Nanobody side chains at the surface of a bacterial antirestriction protein

Target, a bacterial antirestriction protein: MSCRHGTTRCRSLCDYGGLSMQYVNTCPVLNVEECDRLSFMPYLFGTDFMLAELQVYALAKKWMPGYEGGFWHFIRLPEGGGYMMPDCGRVHLVSSENWFDRTVSADAAGIILTSLAINRRLAAHHDSSNPALTRLYMLRDAQLWNHITFHPECSAIYAALD

Starting nanobody: QVQLVESGGGLVQAGGSLRLSCAASGRTLDNYIRGWFRQAPGKERESVAAISWDGATIHYADSVKGRFTISRDNSKNTVYLQMNSLKPEDTAVYYCAAKDELATDERRNGFYWGQGTQVTVSS

The predicted pose of the binder on its target:
Amino acid sequence: MSCRHGTTRCRSLCDYGGLSMQYVNTCPVLNVEECDRLSFMPYLFGTDFMLAELQVYALAKKWMPGYEGGFWHFIRLPEGGGYMMPDCGRVHLVSSENWFDRTVSADAAGIILTSLAINRRLAAHHDSSNPALTRLYMLRDAQLWNHITFHPECSAIYAALD
Amino acid sequence: QVQLVESGGGLVQAGGSLRLSCAASGRTLDNYIRGWFRQAPGKERESVAAISWDGATIHYADSVKGRFTISRDNSKNTVYLQMNSLKPEDTAVYYCAAKDELATDERRNGFYWGQGTQVTVSS
């Protein structure tokens, strides 16, 4: 076995190298392949993608006791949009602001932290001269919330985002 | 560690041009996205332009599209921002940044920032 095309890290051009189904009764999600990571963040957050990524990490440091960094997965939603997910097992999240103190899956943690980041980045651009970016964040927020509605941990996610 | 050094800022009349440079030192920034950001007084820092390692993916803020051009010279570990048709609204401190494309978090310092260079556009 060997990679036939040495200059391409992934054979699928605007496509997904692998498809992963997570739940029988929820929308499937896609873990973004390594070769697609460079294009996913600008797709998700537009020209704000570097600042959005930093916002997620800042929220992780704030909400995850003992967080020292690590690798993050990029998850694409089939209906559009996506989120970032830490590469770890179950995640203890703590926020004194709404008295949230629960352990959730890494998937739920990623959704929570990404939703918080979208809201903060949207607020930062509220009166900006970039209406296209504002519309993008509003769309990404709506797409993520639609996914949350059907998530097995939706009650924990709702509590964290309250 | 990695240092990013901006140069080329200054005072210019509206309609003029400037070319900013951002040289990286300390180690080669293979697989890094390079970008330009700006911050005007009293405002949040905003993205201006970004370019992928291989140069194939380029992004611009809508406010600078058609006027600014980002480019990179990997042999010099340097990224450039050619700013044409400058407006007073472009007045800001301009920062360059480098971000590891593997999306690793801050302990490995996947993000580096320069100290900034002032660009002032007089009317």

The site on the target was mostly helical, with a hydrophobic patch (Leu38, Pro42, Phe49, Met50, Leu51, Leu54 and Tyr57), the charged residues Arg37, Glu53 and Lys61, and a loop from Tyr67 to Phe71. All structures and binding effects were computed rather than measured. Each candidate made one replacement in the parent sequence, the best design up to that point, and was compared with it.

The first candidate, A97I, enlarged a CDR3 alanine that only grazed target Met50. It was predicted to diminish binding. No reliable pose emerged, but the branched isoleucine may have needed more room than was available.

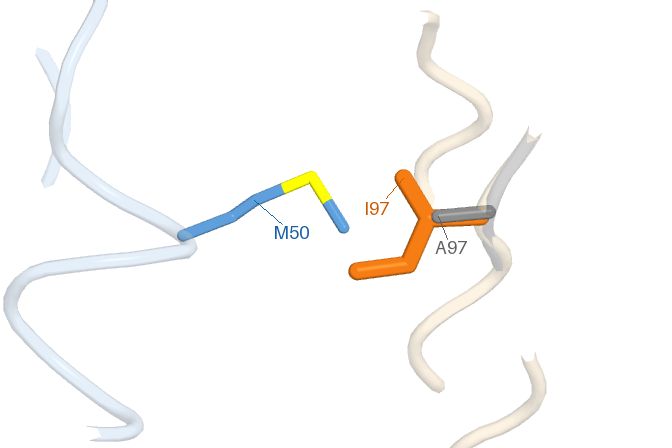
A97I overlaid on the parent pose near target Met50, with the old side chain gray, the new one orange and target residues blue. Here and below, any dashes link polar atoms that lie close in one sampled model; a bond that most other predictions lack is treated as absent in the text.

F111V replaced a CDR3 ring that lay against target Met50, Glu53, Leu54 and Tyr57. Predicted binding diminished sharply. The complex could not be modelled confidently, and valine was probably too small to cover this surface.

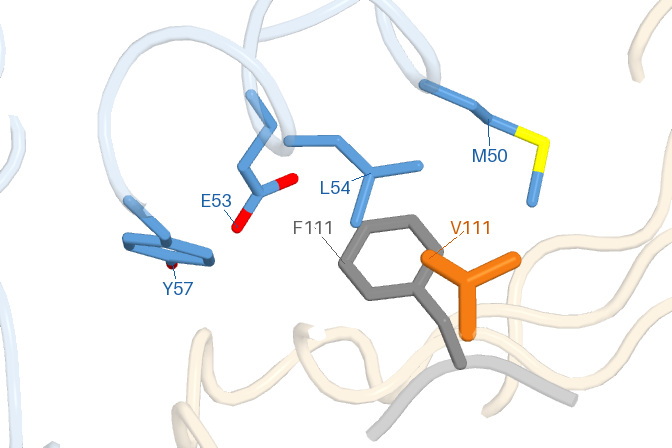
F111V with target Met50, Glu53, Leu54 and Tyr57.

In K99M, methionine took the place of a CDR3 lysine that rested against target Glu53 and formed a salt bridge with it. This was predicted to diminish binding greatly, with no dependable pose. Methionine has a similar shape but no charge, which suggested that the charge mattered.

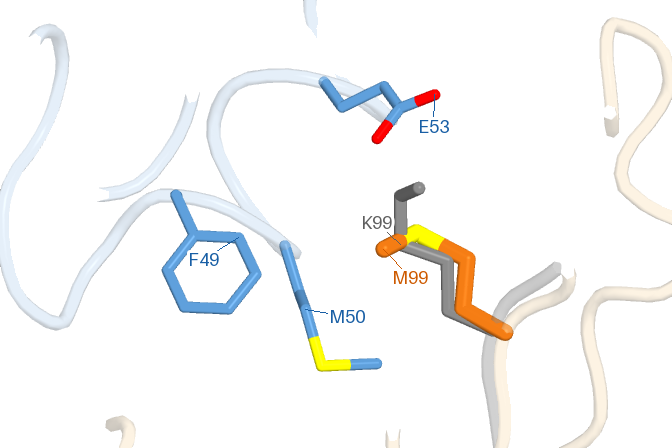
K99M overlaid on the parent pose, with target Phe49, Met50 and Glu53.

K99V exchanged the same partner of target Glu53 for a short, branched residue. Binding was predicted to diminish, though less severely. The pose was again uncertain, and the missing salt bridge was the likely common cause.

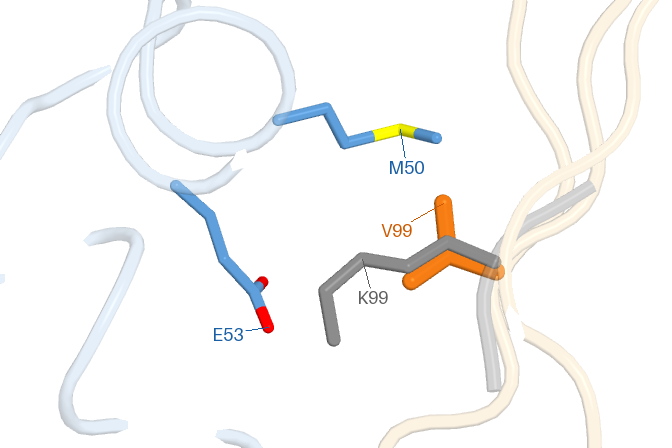
K99V overlaid on the parent pose, with target Met50 and Glu53.

D105M changed a CDR3 aspartate that sat against target Gly69. It strongly diminished predicted binding and left the pose unresolved. A long hydrophobic side chain may have been ill suited to the polar backbone of the target loop.

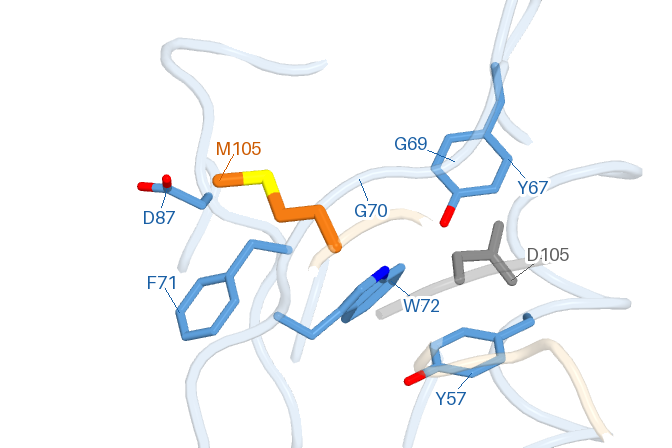
D105M overlaid on the parent pose, with target residues including Tyr67, Gly69 and Trp72.

H59T shortened a CDR2 residue that leaned on target Pro42 and Thr47. The replacement was predicted to boost binding and entered the parent sequence. Thr59 only brushed target Phe49, so the contacts did not explain the gain, although a smaller residue may have fitted more easily.

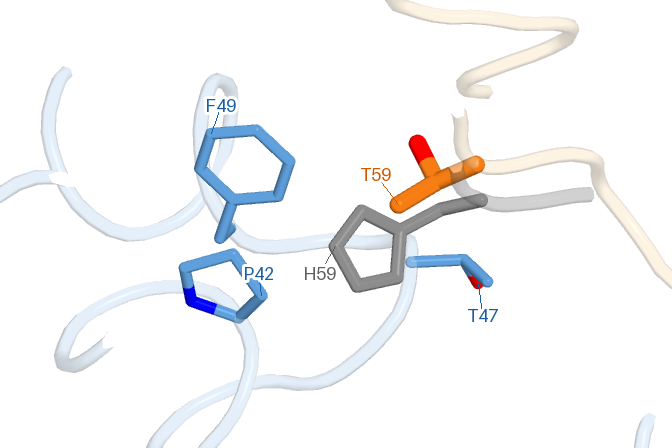
H59T with target Pro42, Thr47 and Phe49.

On the new parent sequence, A97I again replaced the alanine at the edge of target Met50. Predicted binding diminished steeply, and no reliable pose was found. Crowding remained a plausible cause.

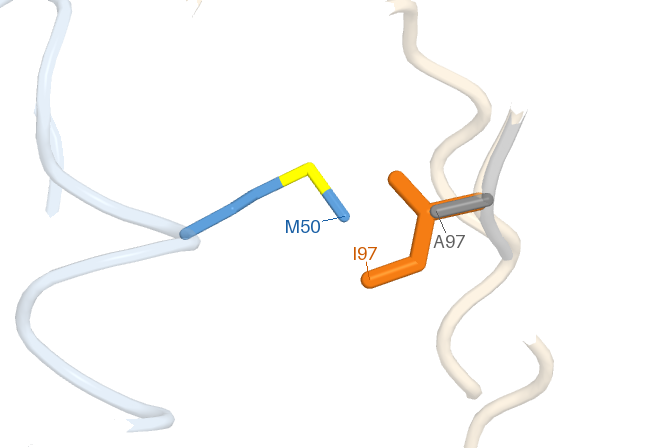
A97I overlaid on the parent pose beside target Met50.

E101V removed a CDR3 glutamate that contacted target Leu38 but lay near the like charge of target Glu53. It was predicted to diminish binding greatly, leaving the pose in doubt. The glutamate's reach or charge apparently outweighed any repulsion.

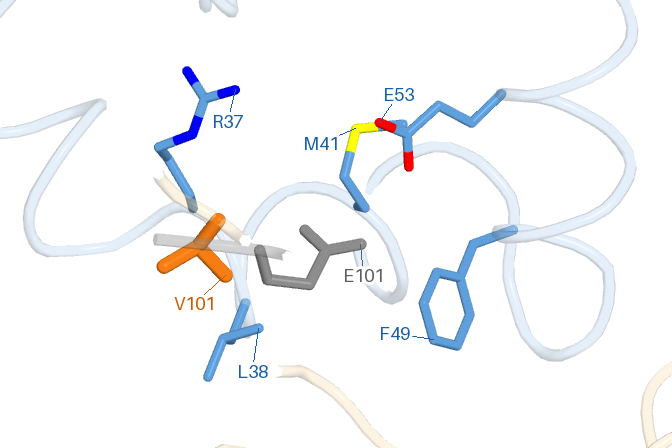
E101V with target Arg37, Leu38, Met41, Phe49 and Glu53.

Y32G removed the side chain of a CDR1 tyrosine that had no consistent contact with the target. A large boost in binding was predicted, and the replacement was carried forward. Gly32 itself just skimmed target Leu38, but binder Ile33 gained packing against target Met50, and binder Glu101 formed a salt bridge with target Arg37. Less bulk or a freer backbone probably let these residues settle into place.

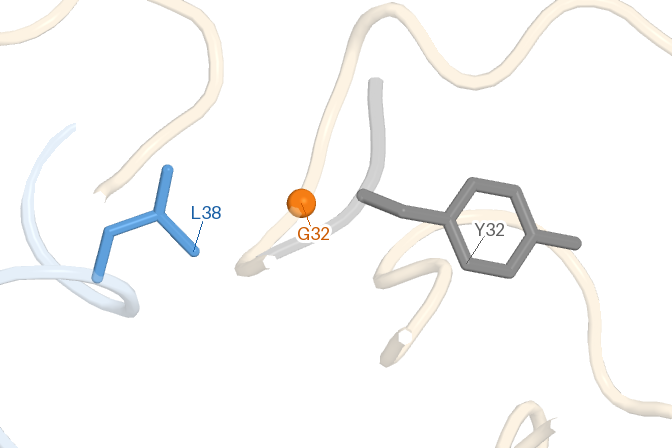
Y32G with target Leu38.

S52Y put an aromatic ring on a CDR2 position that had rested against target Leu38. Predicted binding diminished. The pose shifted, with Tyr52 meeting target Pro42 and binder Trp53 reaching target Leu38. New framework contacts also formed, but apparently did not repay the separation of binder Ala50 from target Phe49 and of binder Glu101 from target Arg37.

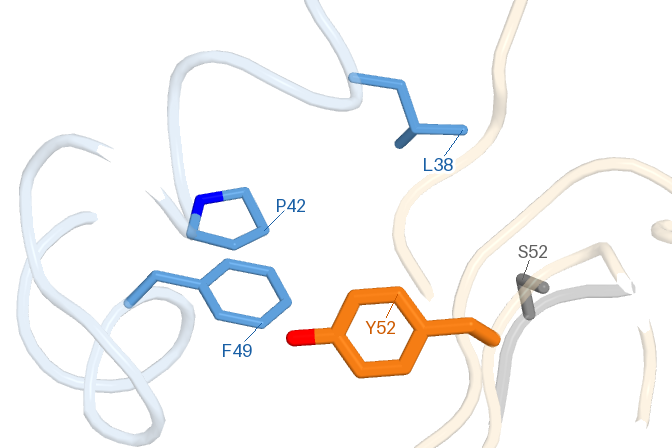
S52Y with target Leu38, Pro42 and Phe49.

A97M placed a flexible side chain where alanine had lightly touched target Met50. It was predicted to diminish binding. The nanobody adopted a different pose, with Met97 grazing target Thr149 and Tyr158. As with isoleucine, the original arrangement seemed to lack space for a larger residue.

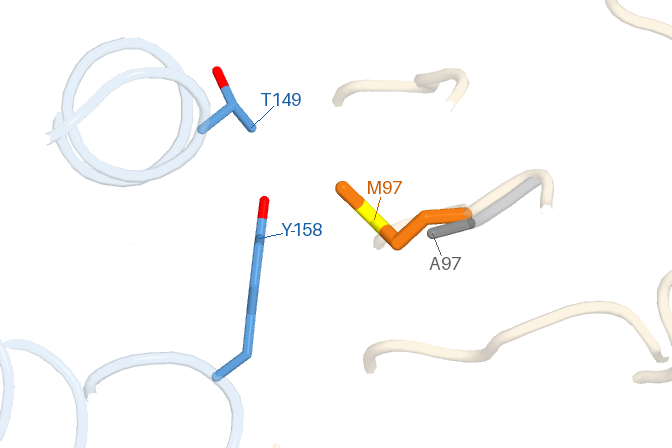
A97M near target Thr149 and Tyr158, with the parent binder overlaid on the new pose.

F111I substituted isoleucine for the ring spanning target Met50, Glu53, Leu54 and Tyr57. Binding was predicted to diminish greatly, and no pose was convincing. Together with valine, this suggested that hydrophobicity alone could not stand in for a broad, flat ring.

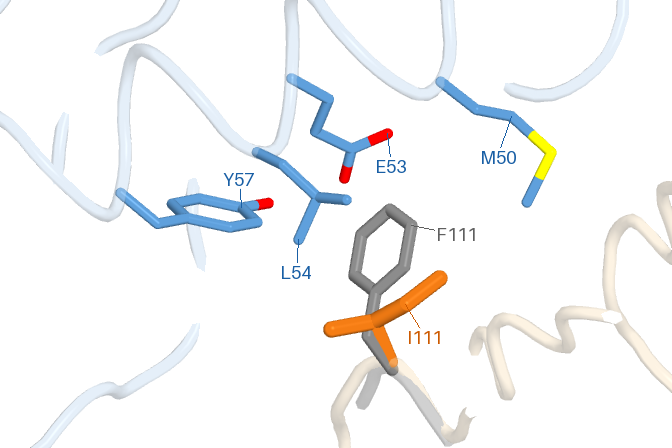
F111I overlaid on the parent pose, with target Met50, Glu53, Leu54 and Tyr57.

K99F replaced the lysine that paired with target Glu53 and now also lay near the positive target Arg37. Predicted binding diminished sharply, without a trustworthy pose. Three differently shaped uncharged residues had now fared poorly here, pointing to the salt bridge.

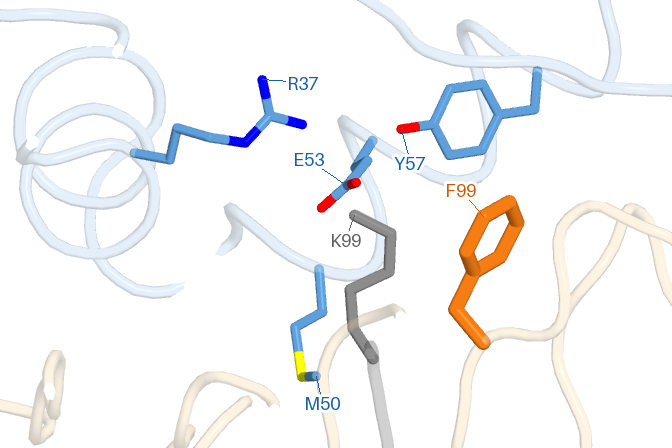
K99F with target Arg37, Met50, Glu53 and Tyr57.

G35F added a ring to a CDR1 glycine in marginal contact with target Met50. This was predicted to diminish binding severely. The pose was uncertain, but like binder Ala97, this position may have had to stay small to accommodate the methionine.

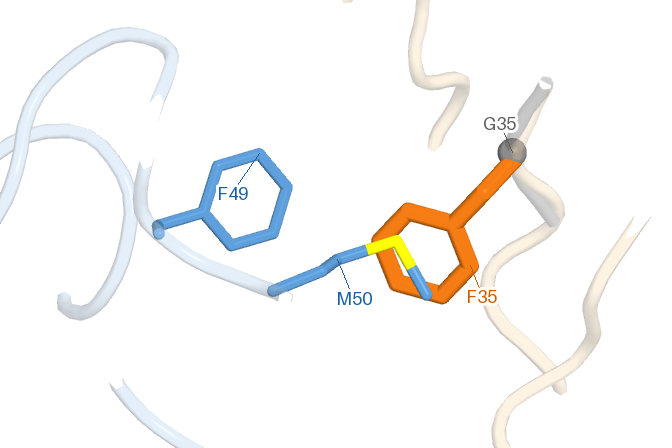
G35F overlaid on the parent pose, with target Phe49 and Met50.

R107K kept the charge of a CDR3 arginine that held target Glu68 through a salt bridge and a backbone hydrogen bond. Predicted binding was essentially unchanged. Lys107 scarcely reached that glutamate, but binder Trp113 gained packing against target Leu51, perhaps in compensation.

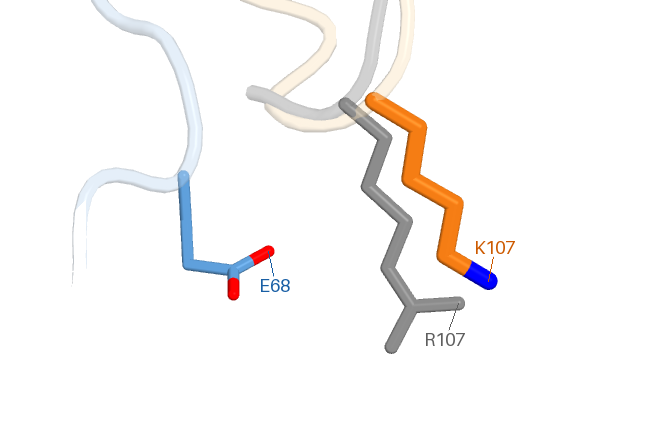
R107K with target Glu68.

E106D shortened a CDR3 glutamate whose backbone was hydrogen-bonded to that of target Gly69. It was predicted to boost binding and joined the parent sequence. Asp106 bonded to the backbone of target Glu68 instead. Since the charge was the same, the gain may have come from a better alignment of the two loops.

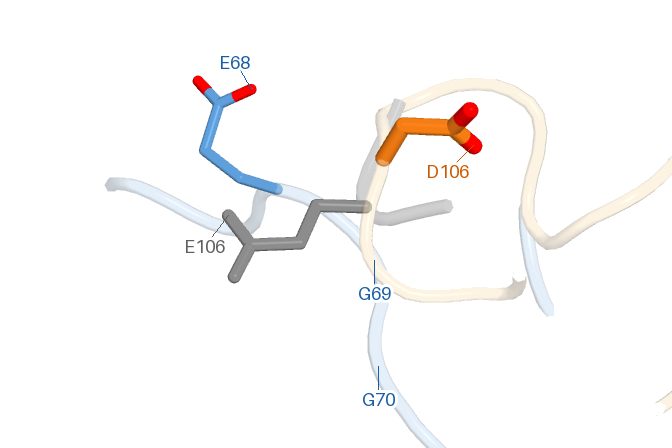
E106D with target Glu68, Gly69 and Gly70.

S52R introduced a long, positive side chain where serine lay against target Leu38. Binding was predicted to stay about level, and serine was retained. Arg52 only brushed the leucine. Binder Ile58 gained contact with target Pro42 and Phe49 while binder Thr59 lost the proline, plausibly an even trade.

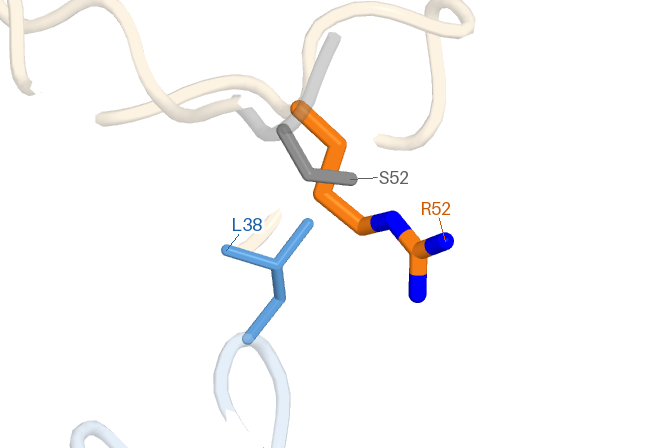
S52R with target Leu38.

N31Y enlarged a CDR1 asparagine that skimmed target Leu38. It made little difference to predicted binding and was not kept. Tyr31 packed against that leucine and hydrogen-bonded to the backbone of target Glu34, while binder Arg107 gained a backbone hydrogen bond to target Lys61. The contacts did not explain the lack of benefit.

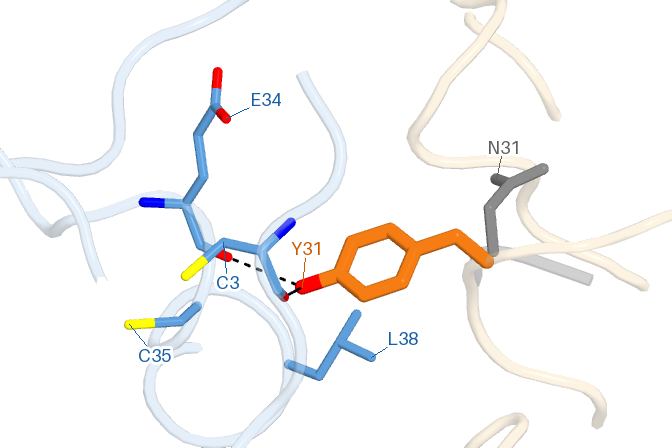
N31Y with target Cys3, Glu34, Cys35 and Leu38.

The best design combined Y32G, H59T and E106D, which together were predicted to boost binding greatly over the start, in a confidently modelled complex.

Final nanobody: QVQLVESGGGLVQAGGSLRLSCAASGRTLDNGIRGWFRQAPGKERESVAAISWDGATITYADSVKGRFTISRDNSKNTVYLQMNSLKPEDTAVYYCAAKDELATDDRRNGFYWGQGTQVTVSS

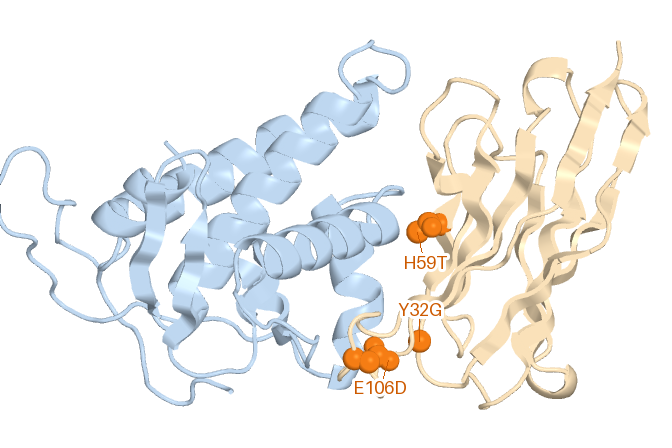
The whole final complex, with the target pale blue, the binder pale orange and the side chains that differ from the start as orange spheres.

For this target, the predictions favored hydrophobic cover over the helices. Binder Phe111 was central, lying across target Met50, Leu54 and Tyr57, and smaller aliphatic residues did not substitute for it. Binder Ile33, Phe37, Ala50 and Trp113 extended that cover, though they were never varied. The favored binder charges were Lys99 facing target Glu53, Glu101 facing target Arg37, and arginine or lysine at position 107 near target Glu68, with aspartates at binder positions 105 and 106 along the target loop.

Elsewhere on the binder, the predictions favored small residues: glycine at 32 and 35, threonine at 59 and alanine at 97. They argued against added bulk at 35 or 97, tyrosine at 52, and hydrophobic replacements for the charged residues at 99, 101 and 105.